# Mutating a minibinder against a Flavobacteriaceae STAS/SEC14 protein

The starting design was a 92-residue minibinder that lay with its second and third helices against a STAS/SEC14 domain-containing protein from Flavobacteriaceae. Every structure and binding outcome here was computed, and nothing was measured.

Target sequence (possibly a single domain): MLHKIDVGDNKVVGFRWEGKYDEKGVKQSFVQFLPELQARPEMNLYLEVGSLTEVEAKAIWEEVRFDIKNLQQIVKKIEKVALVTDMKWMRTMAETSATLFPGIDLKAFSFKETDAARGFVTD

Starting binder: SKEEEERAFRRMAFKAVREVFYNKDDDDDDDDEDREEIYEPILEHYDDFLELIEIIKSYDLSESKKKKKIKALFKTYASRYKIYLRYKREEQ

Predicted structure:
Amino acid sequence: MLHKIDVGDNKVVGFRWEGKYDEKGVKQSFVQFLPELQARPEMNLYLEVGSLTEVEAKAIWEEVRFDIKNLQQIVKKIEKVALVTDMKWMRTMAETSATLFPGIDLKAFSFKETDAARGFVTD
Amino acid sequence: SKEEEERAFRRMAFKAVREVFYNKDDDDDDDDEDREEIYEPILEHYDDFLELIEIIKSYDLSESKKKKKIKALFKTYASRYKIYLRYKREEQ
């Protein structure tokens, strides 16, 4: 489930994901994310992904579908994305977003690097 | 025509899968099976992919940018699915 977290900067929207990476969880994350995207003319995204209890193939499809359906707003409003996770495969998967969003500066970090991740999306 | 659309779709799907496996210089028996495991889900979601292609075509973008985004749609899905398959294999 995706939960909003406070990053300490009003230009940065922060989230934490824990639990299942499945179709239901991905759809719930869009319910959390879209209002934040729609409420701002611009934003940076800070996302922490903790331990996952389950990983579903359908979640991959649903994220691609979401990215395409909201492509213009995402490209227009988001400049930087920091992904924090200790799961290398999740960092690798998120970095494929450069193919859809070459104008967005996405960087992946481990949880040992949270200070760097926060600094990246703050300025 | 519908036949031309399906042929173009299959060509894009095949190309995206091939690009995800491009530069794999090995002869091991898993490469062809891995490609099929990625290619088949794309074909099974044919109607869904067509919907997303139409959405991309509806955006206020140049034709060149639309072509790039359509290619990016296939490549992004194929890349993510390949990573997922590797994760599931290593999860044991």

Binder helix 2 ran along the target's Trp61, Arg65 and Ile68, and the loop after it reached target Leu71 and Gln72. Helix 3 stretched from target Leu100 to Trp89 and Val55, with binder Arg80 midway, forming a salt bridge to target Asp67. Each round made two binder mutations in the incumbent, the best design up to that point.

## Round 1: Tyr59→Glu and Tyr87→His

Tyr59→Glu with Tyr87→His sent computed binding sharply down. The binder's loop Tyr59 had hydrogen-bonded to the backbone of target Ile68 and Lys69 and rested on Leu71 and Gln72. Binder Tyr87, on helix 3, had covered target Val55 and Trp89. The variant had no reliable placement, perhaps because both replacements offered less nonpolar surface.

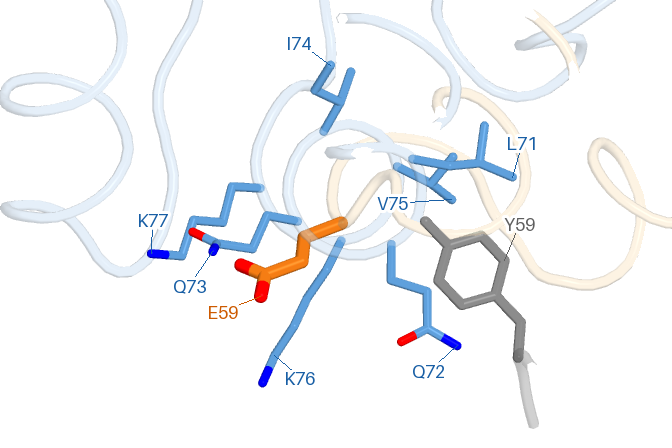
Tyr59→Glu overlaid on the earlier pose near target Leu71 and Gln72, with the old side chain gray, the new one orange and target residues blue. The close-ups each come from a single predicted structure, whose polar contacts are dashed; some don't hold up in repeat predictions, and the text doesn't count them.

## Round 2: Phe49→Leu and Arg80→Lys

Phe49→Leu and Arg80→Lys were predicted to impair binding severely. Leucine still met target Trp61 from helix 2. Lysine traded arginine's salt bridge with target Asp67 for one with Glu63, and kept the hydrogen bond to Ser97 but not to Thr96. Binder Ala72, Tyr77 and Ser79 also lost contact with target Thr99, Val64 and Thr96, respectively, suggesting a looser helix 3.

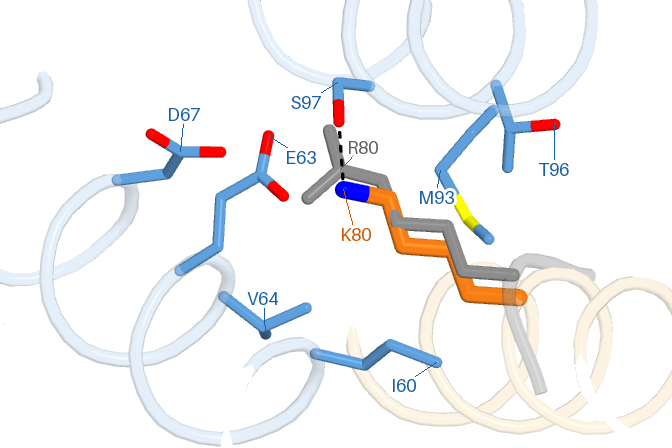
Arg80→Lys among target Glu63, Asp67, Thr96 and Ser97.

## Round 3: Ala72→Leu and Arg80→Lys

With Ala72→Leu and Arg80→Lys, computed binding was essentially unchanged. On helix 3, alanine had sat against target Thr99 and Leu100, which the larger leucine only grazed. Lysine again switched to target Glu63 and gave up the Thr96 hydrogen bond, so that exchange did not necessarily carry a penalty.

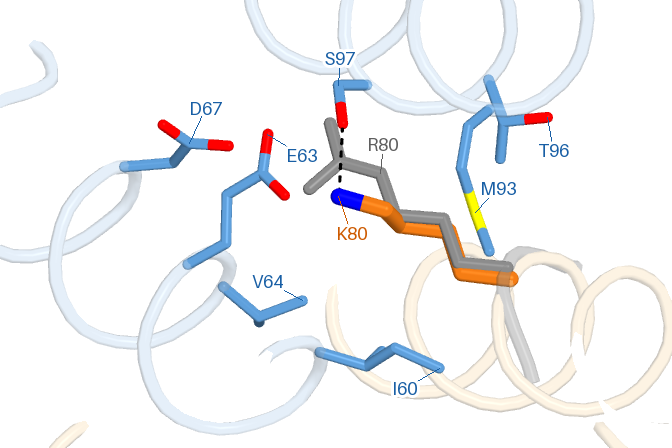
Arg80→Lys with target Ile60, Glu63, Asp67 and Met93.

## Round 4: Glu51→Gln and Ile83→Met

Computed binding went down with Glu51→Gln and Ile83→Met. Neutral glutamine on helix 2 could not keep the salt bridge to target Arg65. Methionine on helix 3 held target Thr92 and Met93 but lost Trp89, while binder Arg80 let go of target Thr96 and picked up Val64. Either mutation could have been responsible.

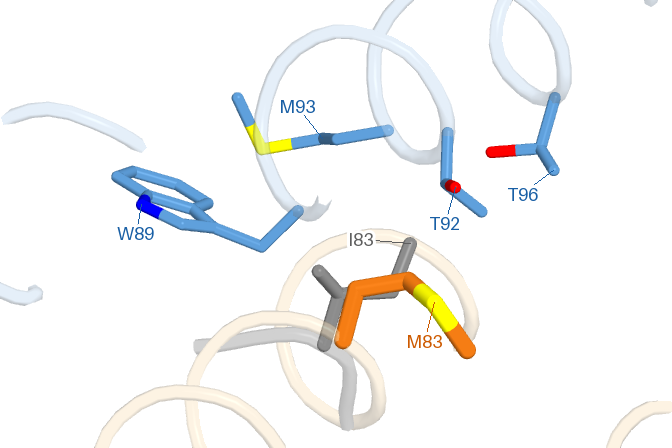
Ile83→Met beside target Trp89, Thr92 and Met93.

## Round 5: Ile56→Tyr and Thr76→Phe

Ile56→Tyr plus Thr76→Phe was predicted to impair binding greatly. Binder Ile56 on helix 2 had leaned on target Ile68, and binder Thr76 on helix 3 on target Leu100. No dependable complex emerged. Crowding from the aromatic rings is a plausible cause.

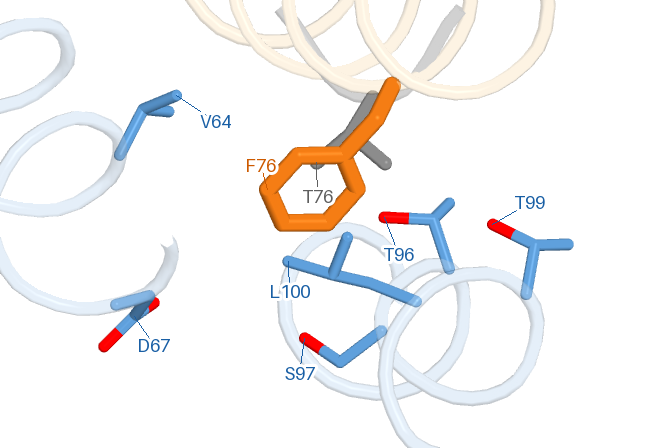
Thr76→Phe near target Val64, Thr96, Thr99 and Leu100.

## Round 6: Phe49→Leu and Asp60→Glu

Phe49→Leu, this time with Asp60→Glu, took computed binding far down, and the binder's position became uncertain. Phenylalanine had lain against target Trp61, while the binder's loop Asp60 had only brushed target Gln72. Those contacts do little to explain so large a drop from conservative changes.

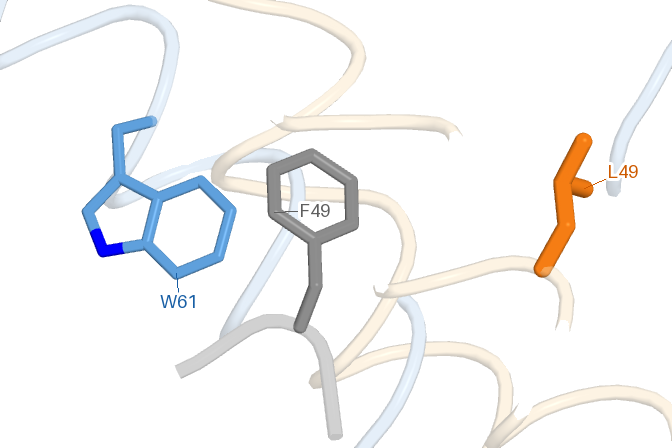
Phe49→Leu superimposed on the earlier pose beside target Trp61.

## Round 7: Ile83→Val and Tyr84→Arg

After Ile83→Val and Tyr84→Arg, computed binding went down steeply. These helix 3 neighbors had covered a largely nonpolar patch, isoleucine on target Trp89, Thr92 and Met93, and tyrosine on target Val55, Glu56, Ala57 and Ile60. The new pose was unreliable. Shortening one side chain and charging the other may have left that patch poorly covered.

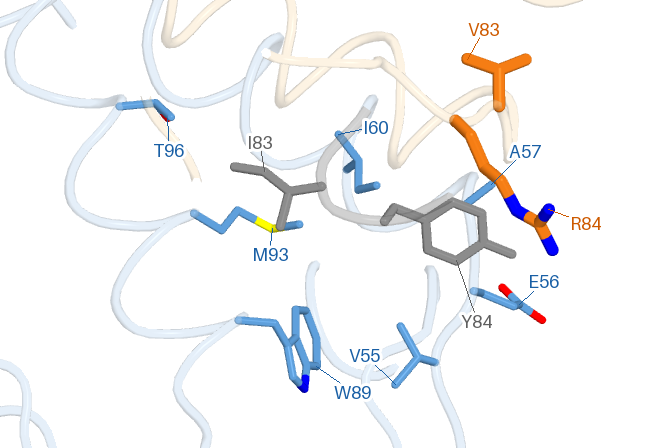
Tyr84→Arg and Ile83→Val overlaid on the earlier pose near target Val55, Ile60, Trp89 and Met93.

## Round 8: Ile83→Tyr and Tyr84→Glu

Ile83→Tyr and Tyr84→Glu were predicted to impair binding heavily, again without a trustworthy pose. Glutamate would have brought a negative charge near target Glu56 and removed the ring from Val55 and Ile60. Both charged replacements of binder Tyr84 fit a preference for an aromatic there, though position 83 changed each time too.

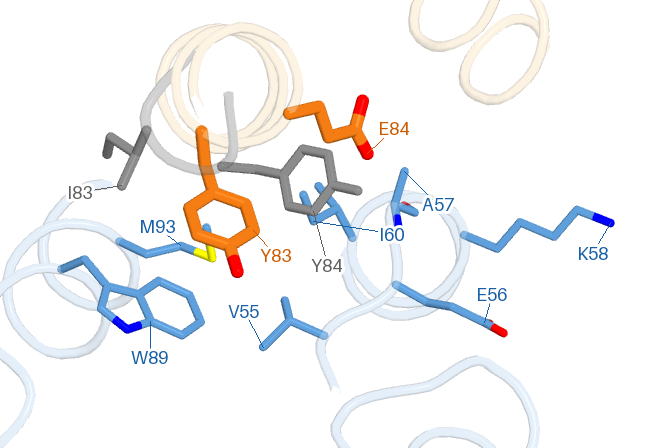
Tyr84→Glu and Ile83→Tyr laid over the earlier pose near target Val55, Glu56, Ile60 and Trp89.

## Round 9: Asp48→Glu and Tyr77→Asp

Asp48→Glu combined with Tyr77→Asp drove computed binding a long way down. Binder Asp48 had touched target Trp61 and paired with Arg65, while binder Tyr77 had nestled against target Ile60, Trp61 and Val64. With no credible pose to inspect, the likelier cause is aspartate at 77, since burying a charge among nonpolar residues is costly.

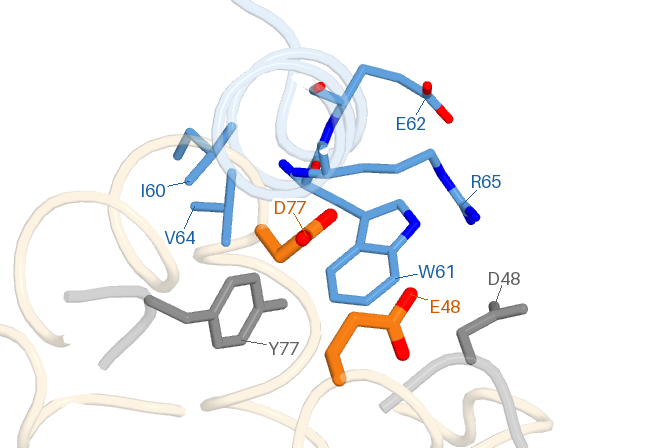
Tyr77→Asp and Asp48→Glu overlaid on the earlier pose near target Ile60, Trp61, Val64 and Arg65.

## Round 10: Tyr59→Leu and Lys88→Pro

For Tyr59→Leu with Lys88→Pro, computed binding went down drastically. Leucine kept target Gln72 but lost Leu71 and tyrosine's backbone hydrogen bonds. Binder Lys88 had only skimmed target Val55, and proline made no lasting contact. Lacking a backbone NH, proline may have distorted the end of helix 3.

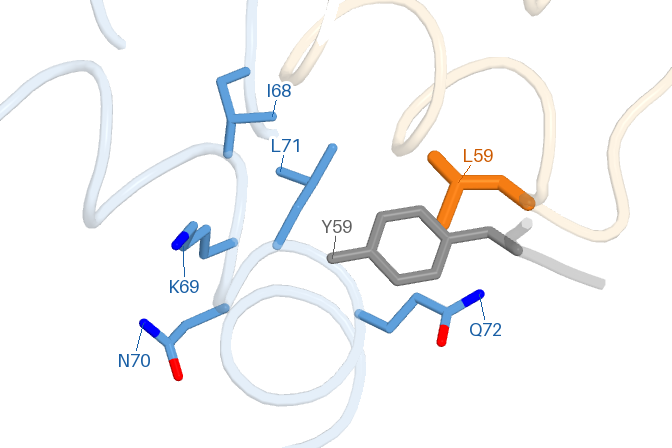
Tyr59→Leu near target Ile68, Lys69, Leu71 and Gln72.

## Round 11: Pro41→Glu and Tyr59→Leu

Pro41→Glu with Tyr59→Leu was predicted to improve binding, and this variant became the incumbent. Leucine again rested only on target Gln72, so tyrosine's hydrogen bonds were dispensable here, and proline looks the likelier cause of round 10's drop. Binder position 41 had no consistent target contact before or after. Removing its proline may have steadied helix 2, but neither mutation was tested alone.

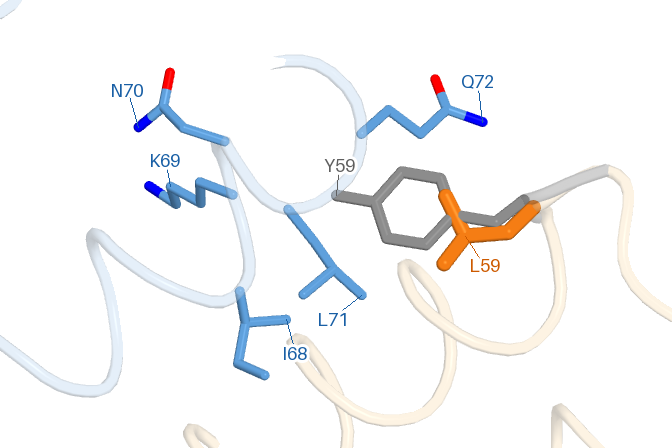
Tyr59→Leu alongside target Lys69, Leu71 and Gln72.

## Round 12: Tyr77→Leu and Arg80→Thr

Tyr77→Leu and Arg80→Thr pushed computed binding far below the incumbent's. Leucine kept target Trp61 but exchanged Ile60 for Val64. Threonine still touched target Ile60 and Met93, yet lost the Asp67 salt bridge and the hydrogen bonds to Thr96 and Ser97, presumably for lack of charge and reach. Binder Ala72 and Lys75 also came away from target Thr99.

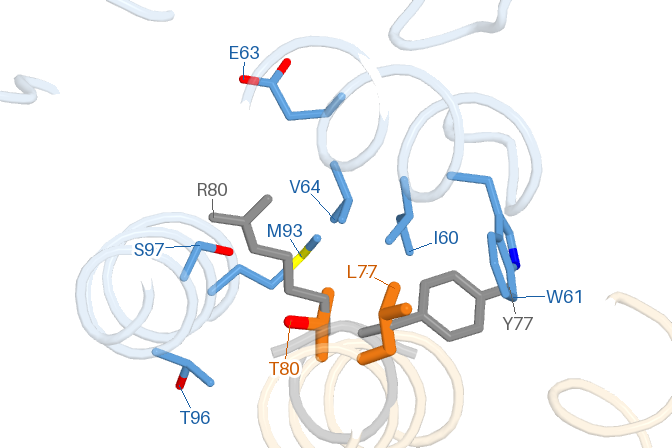
Arg80→Thr and Tyr77→Leu with target Ile60, Trp61, Val64 and Met93.

## Round 13: His45→Lys and Ile55→Val

Computed binding went up with His45→Lys and Ile55→Val, and both helix 2 mutations were carried forward. Lysine lay on target Trp61 as histidine had, a contact that suits its long hydrocarbon stem. Valine kept target Ile68 but released Lys69, which binder Leu52 now touched. The helix may have settled more comfortably, though such small shifts do not clearly explain the gain.

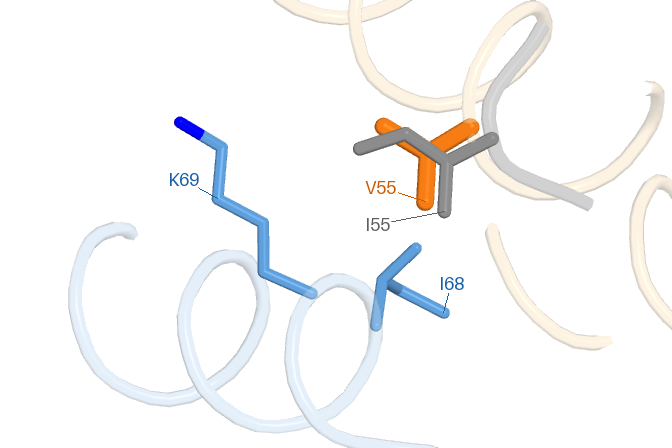
Ile55→Val next to target Ile68 and Lys69.

## Round 14: Ile83→Trp and Tyr87→Val

Ile83→Trp and Tyr87→Val were predicted to impair binding. Tryptophan kept target Trp89 and Met93 and spread onto Val55 and Ile60, but lost Thr92. Valine held target Val55 and lost Trp89. Binder Lys75 left target Thr99, and binder Arg80 lost its hydrogen bond to target Thr96, hinting that the redistributed bulk had nudged helix 3.

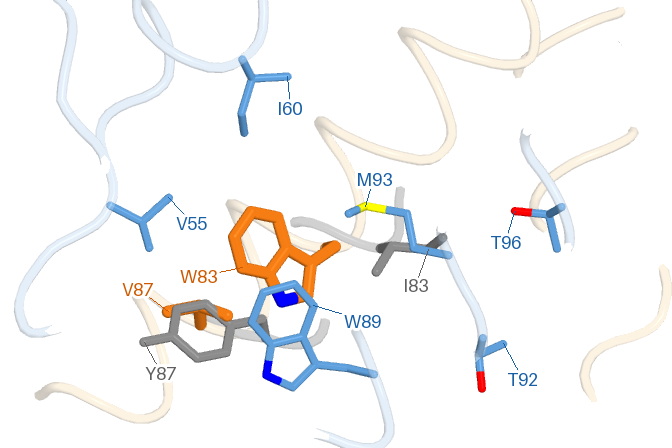
Ile83→Trp and Tyr87→Val near target Val55, Ile60, Trp89 and Met93.

## Round 15: Glu37→Leu and Thr76→Val

Glu37→Leu and Thr76→Val left computed binding roughly level, so the incumbent stayed. Binder position 37 on helix 2 had no sustained target contact either way. Valine, shaped much like threonine, kept target Leu100 and added Thr99, suggesting that the hydroxyl was unnecessary.

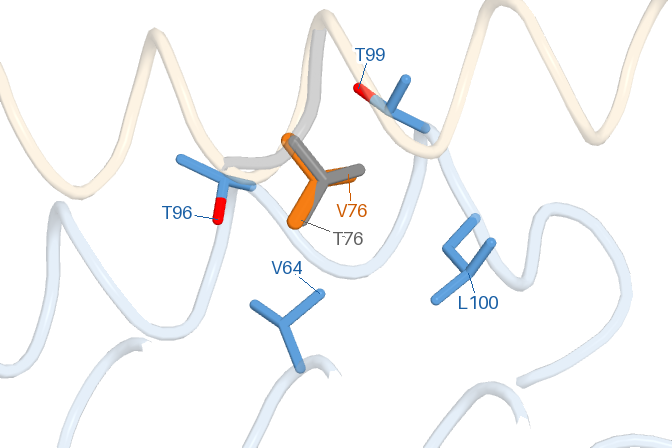
Thr76→Val beside target Thr96, Thr99 and Leu100.

## Round 16: Phe49→Leu and Arg80→Lys

Repeated on the newer incumbent, Phe49→Leu and Arg80→Lys barely moved computed binding and were not kept. Leucine still met target Trp61. Lysine retained arginine's packing and its hydrogen bond to target Ser97, but formed no salt bridge. Binder Glu51 lost its pairing with target Arg65, while binder Thr76 gained target Thr96. The contacts do not explain the contrast with round 2, although the intervening mutations may have made the binder more tolerant.

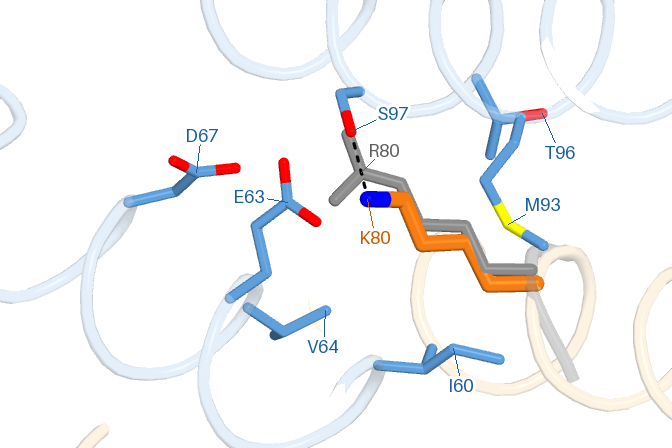
Arg80→Lys among target Ile60, Val64, Asp67 and Ser97.

## Round 17: Ala72→Leu and Arg80→Lys

Ala72→Leu with Arg80→Lys made little difference to computed binding, and the incumbent stood. As in round 3, leucine hardly touched target Thr99 and Leu100, and lysine paired with target Glu63 instead of Asp67 while keeping the Ser97 hydrogen bond. The neighboring acid may have offered a workable substitute.

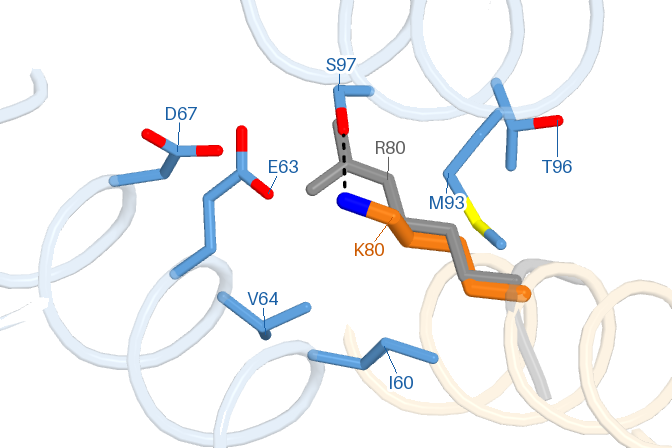
Arg80→Lys with target Glu63, Asp67, Thr96 and Ser97.

## The resulting design

The best design came from round 13 and carried Pro41→Glu, His45→Lys, Ile55→Val and Tyr59→Leu. Its computed binding was far above that of the start, and its interface was modelled with confidence.

Final binder: SKEEEERAFRRMAFKAVREVFYNKDDDDDDDDEDREEIYEEILEKYDDFLELIEVIKSLDLSESKKKKKIKALFKTYASRYKIYLRYKREEQ

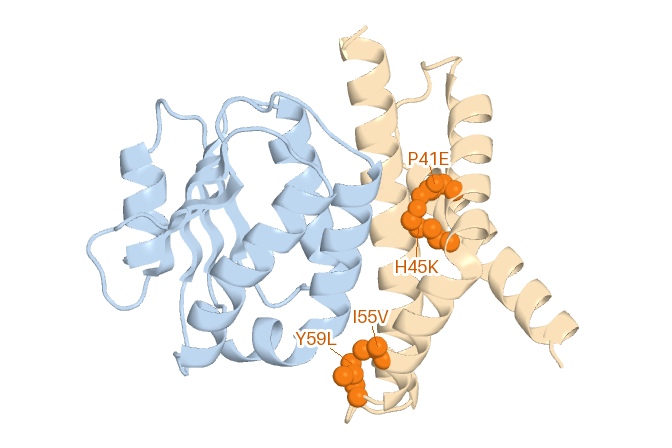
The whole final complex, with the target pale blue, the binder pale orange and side chains that differ from the start as orange spheres.

## What this target wants

The predictions favor keeping the packing of binder helix 3: Tyr77 on target Ile60 and Trp61, Ile83 on Trp89 and Met93, Tyr84 on Val55 and Ile60, and Tyr87 on Val55 and Trp89. Every pair that altered one of these lowered computed binding, though none was changed alone. Binder position 80 seems to need a long, positive side chain that can reach target Ser97 and the nearby acids. Arginine was retained, and lysine was usually tolerated. Compact threonine or valine suited binder position 76.

Along helix 2 and its loop, the favored design used Lys45 and Phe49 against target Trp61, and aliphatic Leu52, Val55 and Ile56 around target Ile68. Binder Glu51 paired with target Arg65 and Lys69, and binder Leu59 rested on target Gln72. The predictions argue against charges at binder positions 77 and 84, a short side chain at 80, paired aromatics at 56 and 76, and proline in the contacting helices.